Engineer: An aspartate sits among the hydrophobic side chains of a helix at this site on PqqD, the pyrroloquinoline quinone biosynthesis peptide chaperone from Paracoccaceae.

The target sequence is: MAERITLTEAHIVKMKRSVRLRFDKARGIQTMLAPERVVVLNETSVMILEALDGRSIGAILDDFAAKFTAPREAIAADVMTMLQDFTDKGYLEVA

The starting minibinder is: MVARFRLVAELESGRPIPIEGYFFVNLGSPATEEELAEAFRRFIREALRYVRGEEEEEEEARQ

Predicted starting complex, target first:
Amino acid sequence: MAERITLTEAHIVKMKRSVRLRFDKARGIQTMLAPERVVVLNETSVMILEALDGRSIGAILDDFAAKFTAPREAIAADVMTMLQDFTDKGYLEVA
Amino acid sequence: MVARFRLVAELESGRPIPIEGYFFVNLGSPATEEELAEAFRRFIREALRYVRGEEEEEEEARQ
Repeated sequence: MAERITLTEAHIVKMKRSVRLRFDKARGIQTMLAPERVVVLNETSVMILEALDGRSIGAILDDFAAKFTAPREAIAADVMTMLQDFTDKGYLEVA
Repeated sequence: MVARFRLVAELESGRPIPIEGYFFVNLGSPATEEELAEAFRRFIREALRYVRGEEEEEEEARQ
């Protein structure tokens, strides 16, 4: 039975070794290839995944809040939606 | 806003290919219908490219 981890901003997540980004140079759209799945990502999705560099999610969100004009809470809701779903699906793991 | 798309393409062989999309449209802000439609068109275009590659691989394997 797989354990479900509910992410918090204190967590650090990283892409699992079984998952790779494949960059499509034609339009800057990337594909994440997992063993049995294809996930199409736009530029912002890729930016979020590339930010997974060993910092806590909270630190990453602070950087995004400084970069974008939307409220931090709204940015966090959008980003955490992706990170939680990717963790549930086995694309990310807690470091 | 994060737009989550999903489709399942079926190859000539009958093999299903599930394809997901995660498109952030206006990070932290709502997206208009037009912005979502554009994101979906980009998703479909990339999904079709992947499906064509899979069909070509199956065609080669049959030869």

How do they meet?

Analyst: Every structure and binding change here is computed, not measured. That aspartate, the target's Asp78, hydrogen-bonds to the backbone of binder Met1 and Gly28. The binder's second strand pairs with target Val38 and Val40, and its helix covers target Ile29 and Val40. Each variant is compared with the reference, the best design so far.

Engineer: What about tyrosine in place of the binder's Leu27, a loop residue resting against target Thr44, Phe68 and Ile75?

Analyst: Predicted affinity decreases sharply. The tyrosine only grazes target Phe68, Ala70, Ala74 and Asp78. Its polar hydroxyl may be hard to bury in this greasy pocket.

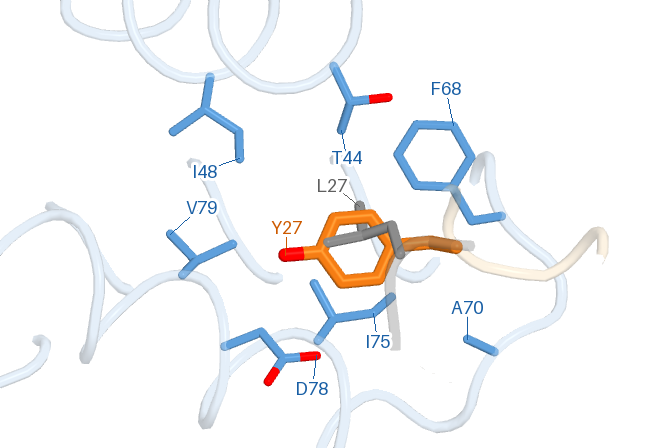
Tyrosine (orange) in place of Leu27 (gray), with target residues in blue, including Thr44, Phe68 and Ile75. Dashes in these pictures mark polar contacts in a single prediction; some don't hold up in repeat predictions, and the text doesn't count them.

Engineer: And that same edit with valine in place of Ile19, a strand residue brushing target Val38 and Val40?

Analyst: The pair underperforms badly in silico. The binder shifts, Val19 remains marginal and Tyr27 has no stable contact. Tyrosine alone is costly, so it could explain this.

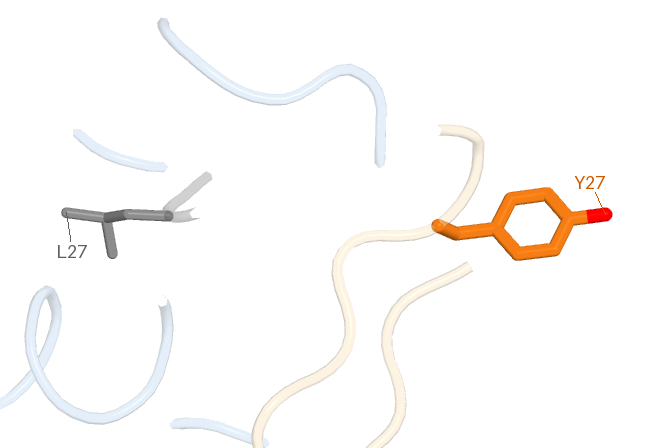
Tyrosine in place of Leu27, with the old binder overlaid on the new pose and no target residue close enough to draw.

Engineer: Suppose methionine goes in place of both Ile19 and Phe23, whose ring lies against target Val40 and Asn42.

Analyst: That is expected to hurt considerably. Met19 reaches target Val38, but Met23 keeps only Asn42. Losing the ring's cover over Val40 may matter, though neither edit is isolated.

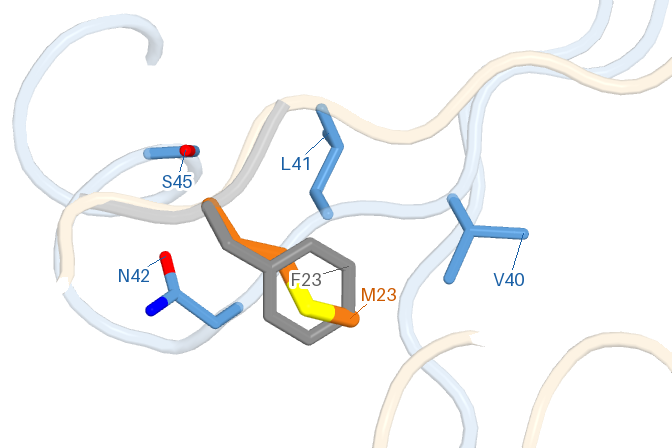
Methionine in place of Phe23, near target Val40, Leu41 and Asn42.

Engineer: How about aspartate in place of Phe43, which meets target Val40 from the binder's helix?

Analyst: There is a large decrease in predicted affinity. Asp43 hardly reaches Val40, and binder Phe23 loses it too. A short, charged side chain probably disrupts this hydrophobic cluster.

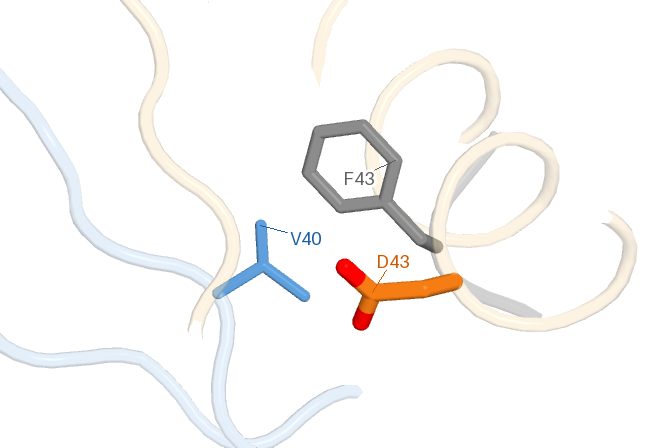
Aspartate in place of Phe43, beside target Val40.

Engineer: Take histidine in place of Phe24 and lysine in place of Glu46. Phe24 nestles among target Thr44, Ser45, Ile48, Asp78, Val79 and Met82; Glu46 touches target Ile29 and Val40, near Asp24.

Analyst: This variant underperforms severely in silico. It has no reliable predicted placement, so contacts cannot explain the result or apportion blame.

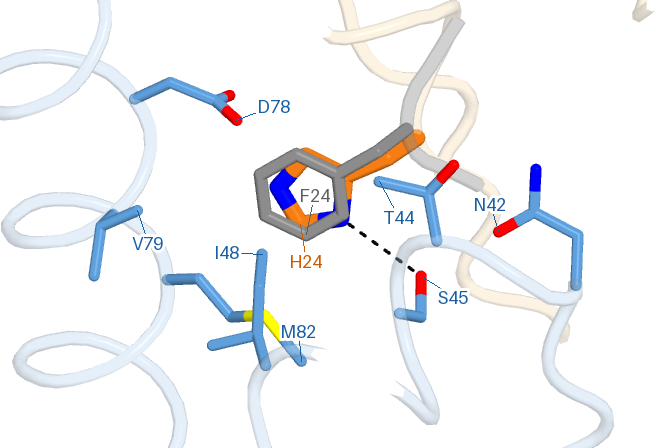
Histidine in place of Phe24, with target Thr44, Ile48, Asp78 and Met82.

Engineer: What about just isoleucine in place of Phe24, in that same pocket?

Analyst: It is expected to help, and the variant becomes the reference. Ile24 touches target Thr44, Ser45 and Met82, and its backbone now bonds to Ser45 as well as Asn42. Binder Arg4 and Arg6 gain salt bridges to target Asp78 and Asp85. The smaller, branched side chain may let the strand seat better.

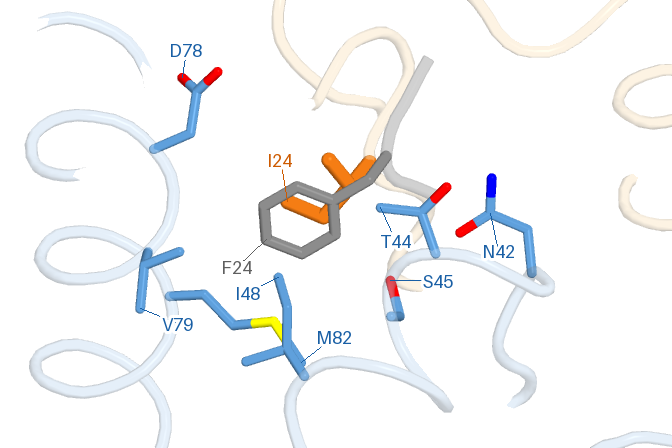
Isoleucine in place of Phe24, among target Asn42, Thr44, Ser45 and Met82.

Engineer: And glutamate in place of that Ile24, against target Thr44, Ser45 and Met82?

Analyst: Predicted affinity decreases steeply. The backbone bonds survive, but Glu24 loses Met82 and approaches Asp78. Repulsion between the two acids is a likely cause.

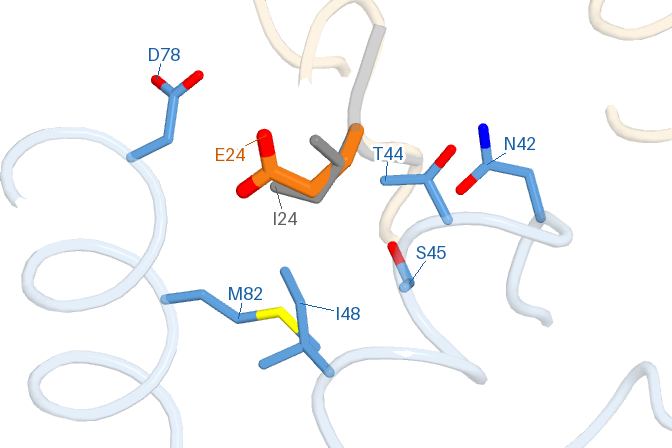
Glutamate in place of Ile24, near target Asp78 and Met82.

Engineer: How does proline fare in place of Glu46, a helix residue now touching just target Val40?

Analyst: Predicted affinity is essentially unchanged, so the reference stays. Pro46 touches target Ile29 and Val40, while the binder shifts, trading the Arg4 and Arg6 salt bridges for contacts through Met1 and Val2. The acid seems dispensable.

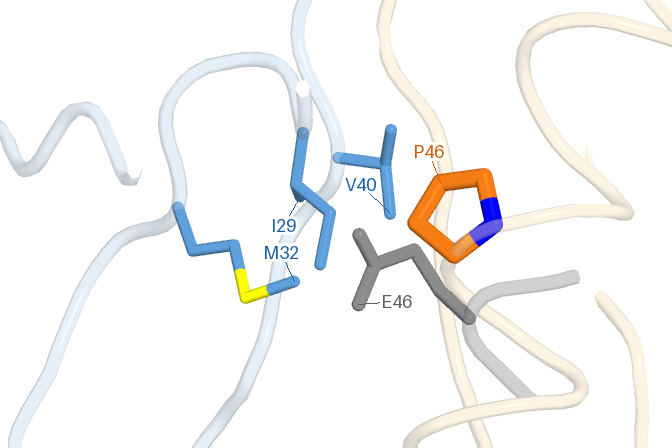
Proline in place of Glu46, near target Ile29 and Val40, with the old binder overlaid on the new pose.

Engineer: What about isoleucine in place of the binder's Arg42, which leans from the helix onto target Ile29?

Analyst: The edit is expected to hurt a great deal. Ile42 touches both Ile29 and Val40, but binder Ile24 loses its bond and packing with target Ser45. Extra hydrophobic contact here may pull the strand out of position.

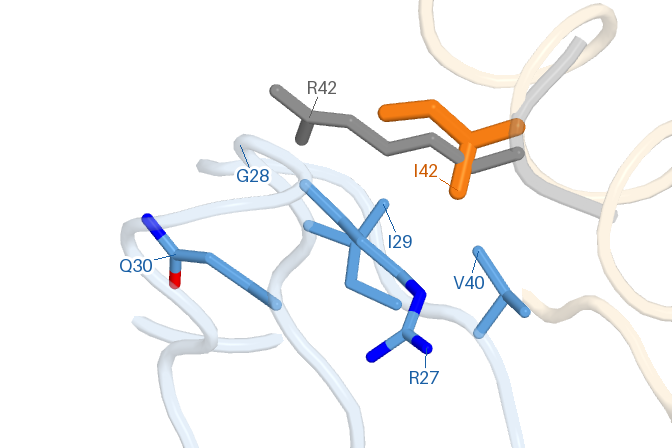
Isoleucine in place of Arg42, near target Ile29 and Val40.

Engineer: Consider isoleucine in place of Tyr22. Its ring meets target Met82 and Phe86, and its backbone bonds to Val40 and Ser45.

Analyst: In silico, it underperforms by a wide margin. Ile22 keeps those bonds and touches target Val39 and Phe86, but loses Met82, and the Arg4 and Arg6 salt bridges disappear. It probably lacks the reach to span this surface.

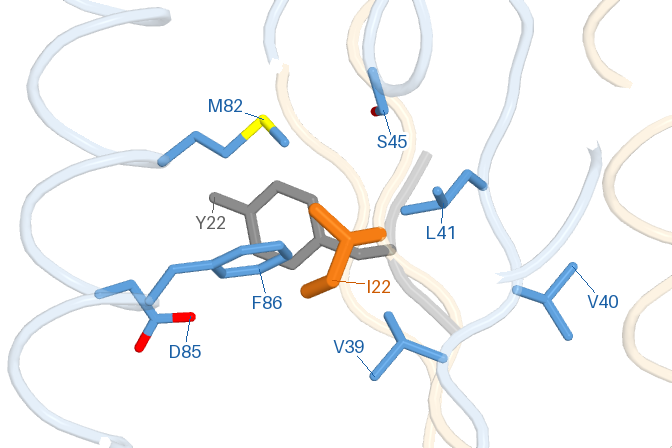
Isoleucine in place of Tyr22, with target Val39, Met82 and Phe86.

Engineer: What about leucine in place of Glu20 with methionine in place of Phe23? Glu20 pairs with the target strand, forms salt bridges with Arg37 and Lys89, and bonds to Tyr91. Phe23 covers target Val40, Leu41 and Asn42.

Analyst: Predicted affinity decreases greatly, and no trustworthy pose emerges. Leucine cannot form those salt bridges, but Met23 may contribute too.

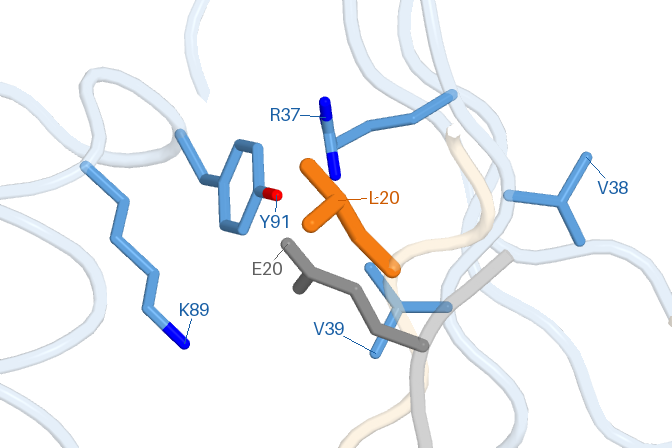
Leucine in place of Glu20, overlaid on the earlier pose near target Arg37, Lys89 and Tyr91.

Engineer: And methionine in place of both Glu20 and Ala39, a helix residue skimming target Val40 and Asn42?

Analyst: Together they are expected to hurt heavily, again without a dependable pose. Both variants lacking Glu20 suggest that its charge matters, but each carries another edit.

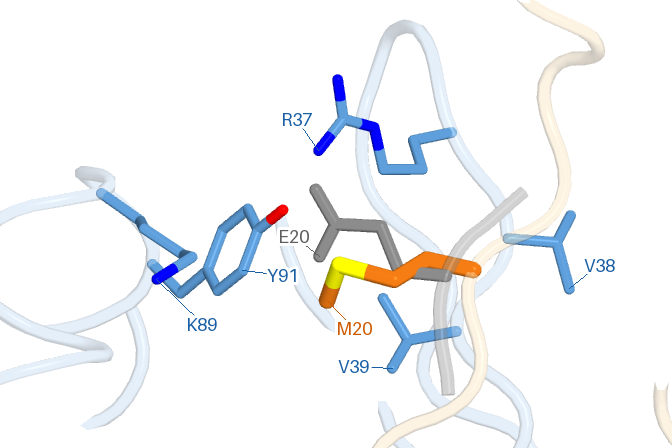
Methionine in place of Glu20, with target Arg37, Lys89 and Tyr91.

Engineer: What about valine in place of Pro18, a strand residue that touches target Arg37 and pairs with the Val38 backbone?

Analyst: It outperforms the reference in silico and replaces it. Val18 has no lasting target contact. The binder shifts, Met1 and Val2 return to the target helix, and the Arg4 and Arg6 salt bridges go. A similar trade is neutral with Pro46, so contacts don't explain the gain. Valine may simply suit a strand better.

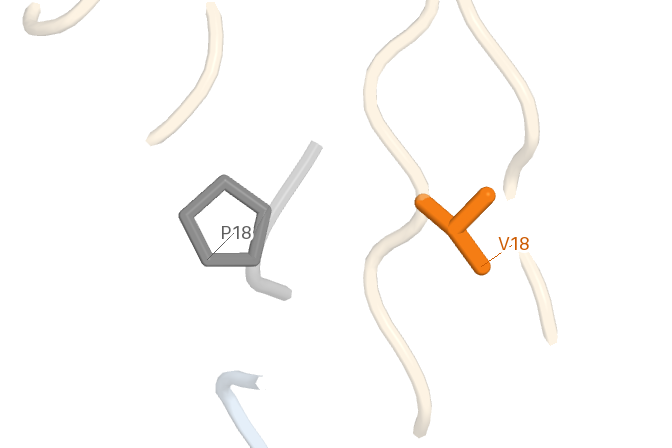
Valine in place of Pro18, with the old binder overlaid on the new pose and no target residue close enough to draw.

Engineer: Take lysine in place of Arg49 and leucine in place of Tyr50, both helical. Arg49 lies against target Arg27; Tyr50 bonds to target Arg22 and Thr31 and touches Val38.

Analyst: Predicted affinity holds about level, and neither edit is kept. Lys49 still sits by the like-charged Arg27, while Leu50 only brushes target Val38 and Val40. The tyrosine's hydrogen bonds appear inessential.

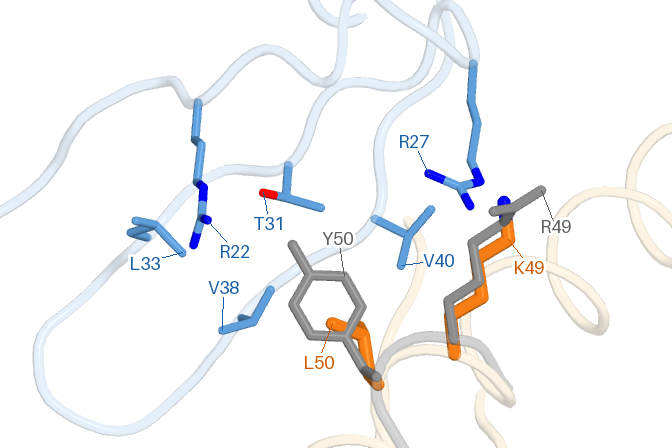
Leucine in place of Tyr50 and lysine in place of Arg49, near target Arg22, Arg27, Thr31 and Val38.

Engineer: How about proline in place of Tyr22, now also bonded to target Asp85, and isoleucine in place of Leu27, against target Thr44, Phe68 and Ile75?

Analyst: A large decrease in affinity is predicted. Ile27 keeps leucine's partners, but Pro22 loses target Met82, Asp85 and the backbone pairing with Val40. Lacking an amide hydrogen, proline is the likelier culprit, though it isn't isolated.

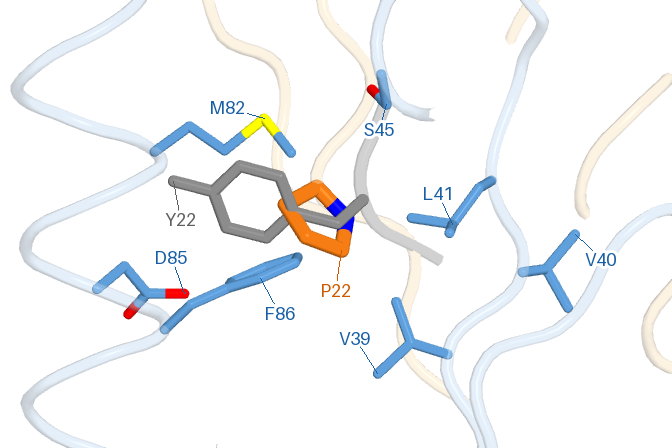
Proline in place of Tyr22, near target Val40, Met82, Asp85 and Phe86.

Engineer: And leucine in place of Ile44, a binder helix residue with no consistent target contact?

Analyst: It is expected neither to help nor to hurt, so the reference stands. Leu44 also stays clear of the target, which probably explains it.

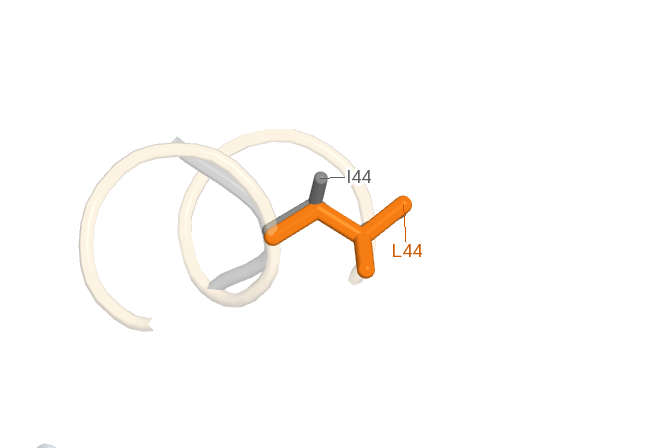
Leucine in place of Ile44, with no target residue close enough to draw.

Engineer: What about isoleucine in place of Val2, which meets target Asp78 and Thr81 from the first strand?

Analyst: It performs much like the reference in silico and isn't kept. Ile2 has the same partners, so its extra carbon apparently adds little.

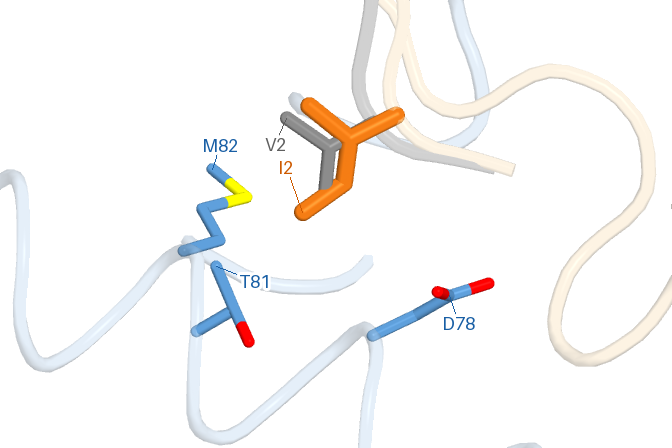
Isoleucine in place of Val2, beside target Asp78 and Thr81.

Engineer: How about asparagine in place of the binder's Gly28, whose loop backbone bonds to target Asp78?

Analyst: That is expected to hurt substantially. Asn28 loses the bond, and neighbouring Leu27 lets go of target Phe68 and Ile75. The loop may need glycine's small size or flexibility.

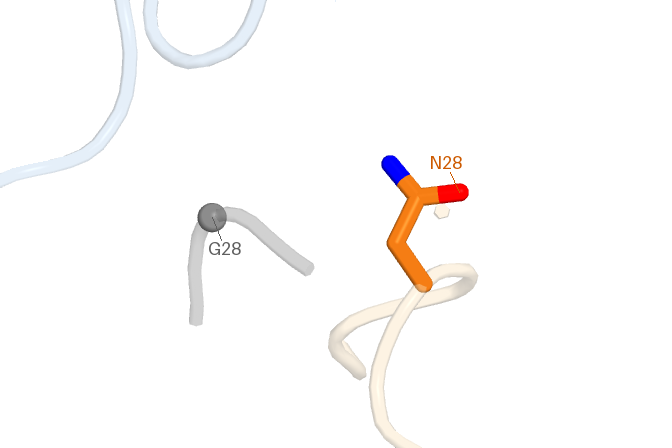
Asparagine in place of Gly28, with the old binder overlaid on the new pose and no target residue close enough to draw.

Engineer: What about phenylalanine in place of Leu27, against target Thr44, Phe68 and Ile75, plus arginine in place of Phe40, a helix residue that doesn't engage the target?

Analyst: Predicted affinity increases, and both edits are kept. Phe27 retains leucine's partners and adds target Met47, Ile48, Phe64, Asp78 and Val79. Binder Arg4 forms a salt bridge with target Asp85, while Arg40 stays off the interface. The ring plausibly fills the pocket without tyrosine's hydroxyl, but the credit can't be separated from Arg40.

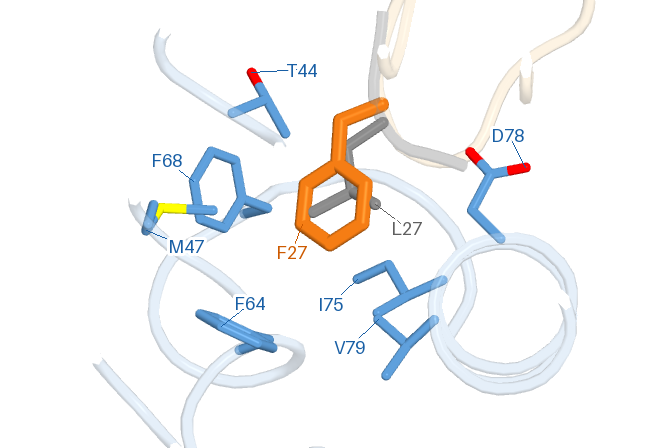
Phenylalanine in place of Leu27, among target Met47, Phe64, Phe68 and Ile75.

Engineer: Which design is best overall?

Analyst: This one, carrying Val18, Ile24, Phe27 and Arg40. It far outperforms the start in silico, with a confidently predicted interface.

Its sequence is: MVARFRLVAELESGRPIVIEGYFIVNFGSPATEEELAEARRRFIREALRYVRGEEEEEEEARQ

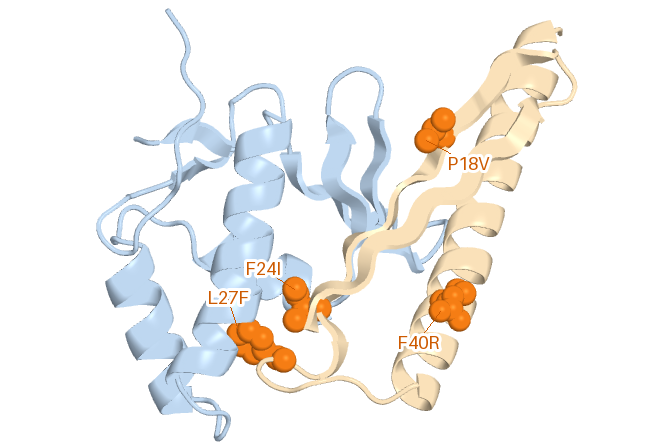
The final complex, with the target pale blue, the binder pale orange and side chains that differ from the start as orange spheres.

Engineer: So what does this target want from a binder?

Analyst: The predictions favor a strand paired with target Val38 and Val40. Along it, they favor an acid at binder position 20 facing target Lys89, tyrosine at 22 across Met82 and Phe86, and a compact hydrophobe at 24 beside Thr44. In the loop, they favor a nonpolar side chain at 27, probably phenylalanine, and glycine at 28 bonding to target Asp78. Phenylalanines at binder positions 23 and 43 cover target Val40, while valine at 18 and arginine at 42 are preferred for less obvious reasons.

They disfavor acids at 24 or 43, tyrosine at 27, isoleucine at 42 and shorter side chains at 22. Binder positions 2, 44, 46, 49 and 50 tolerate the edits tried, with no predicted gain.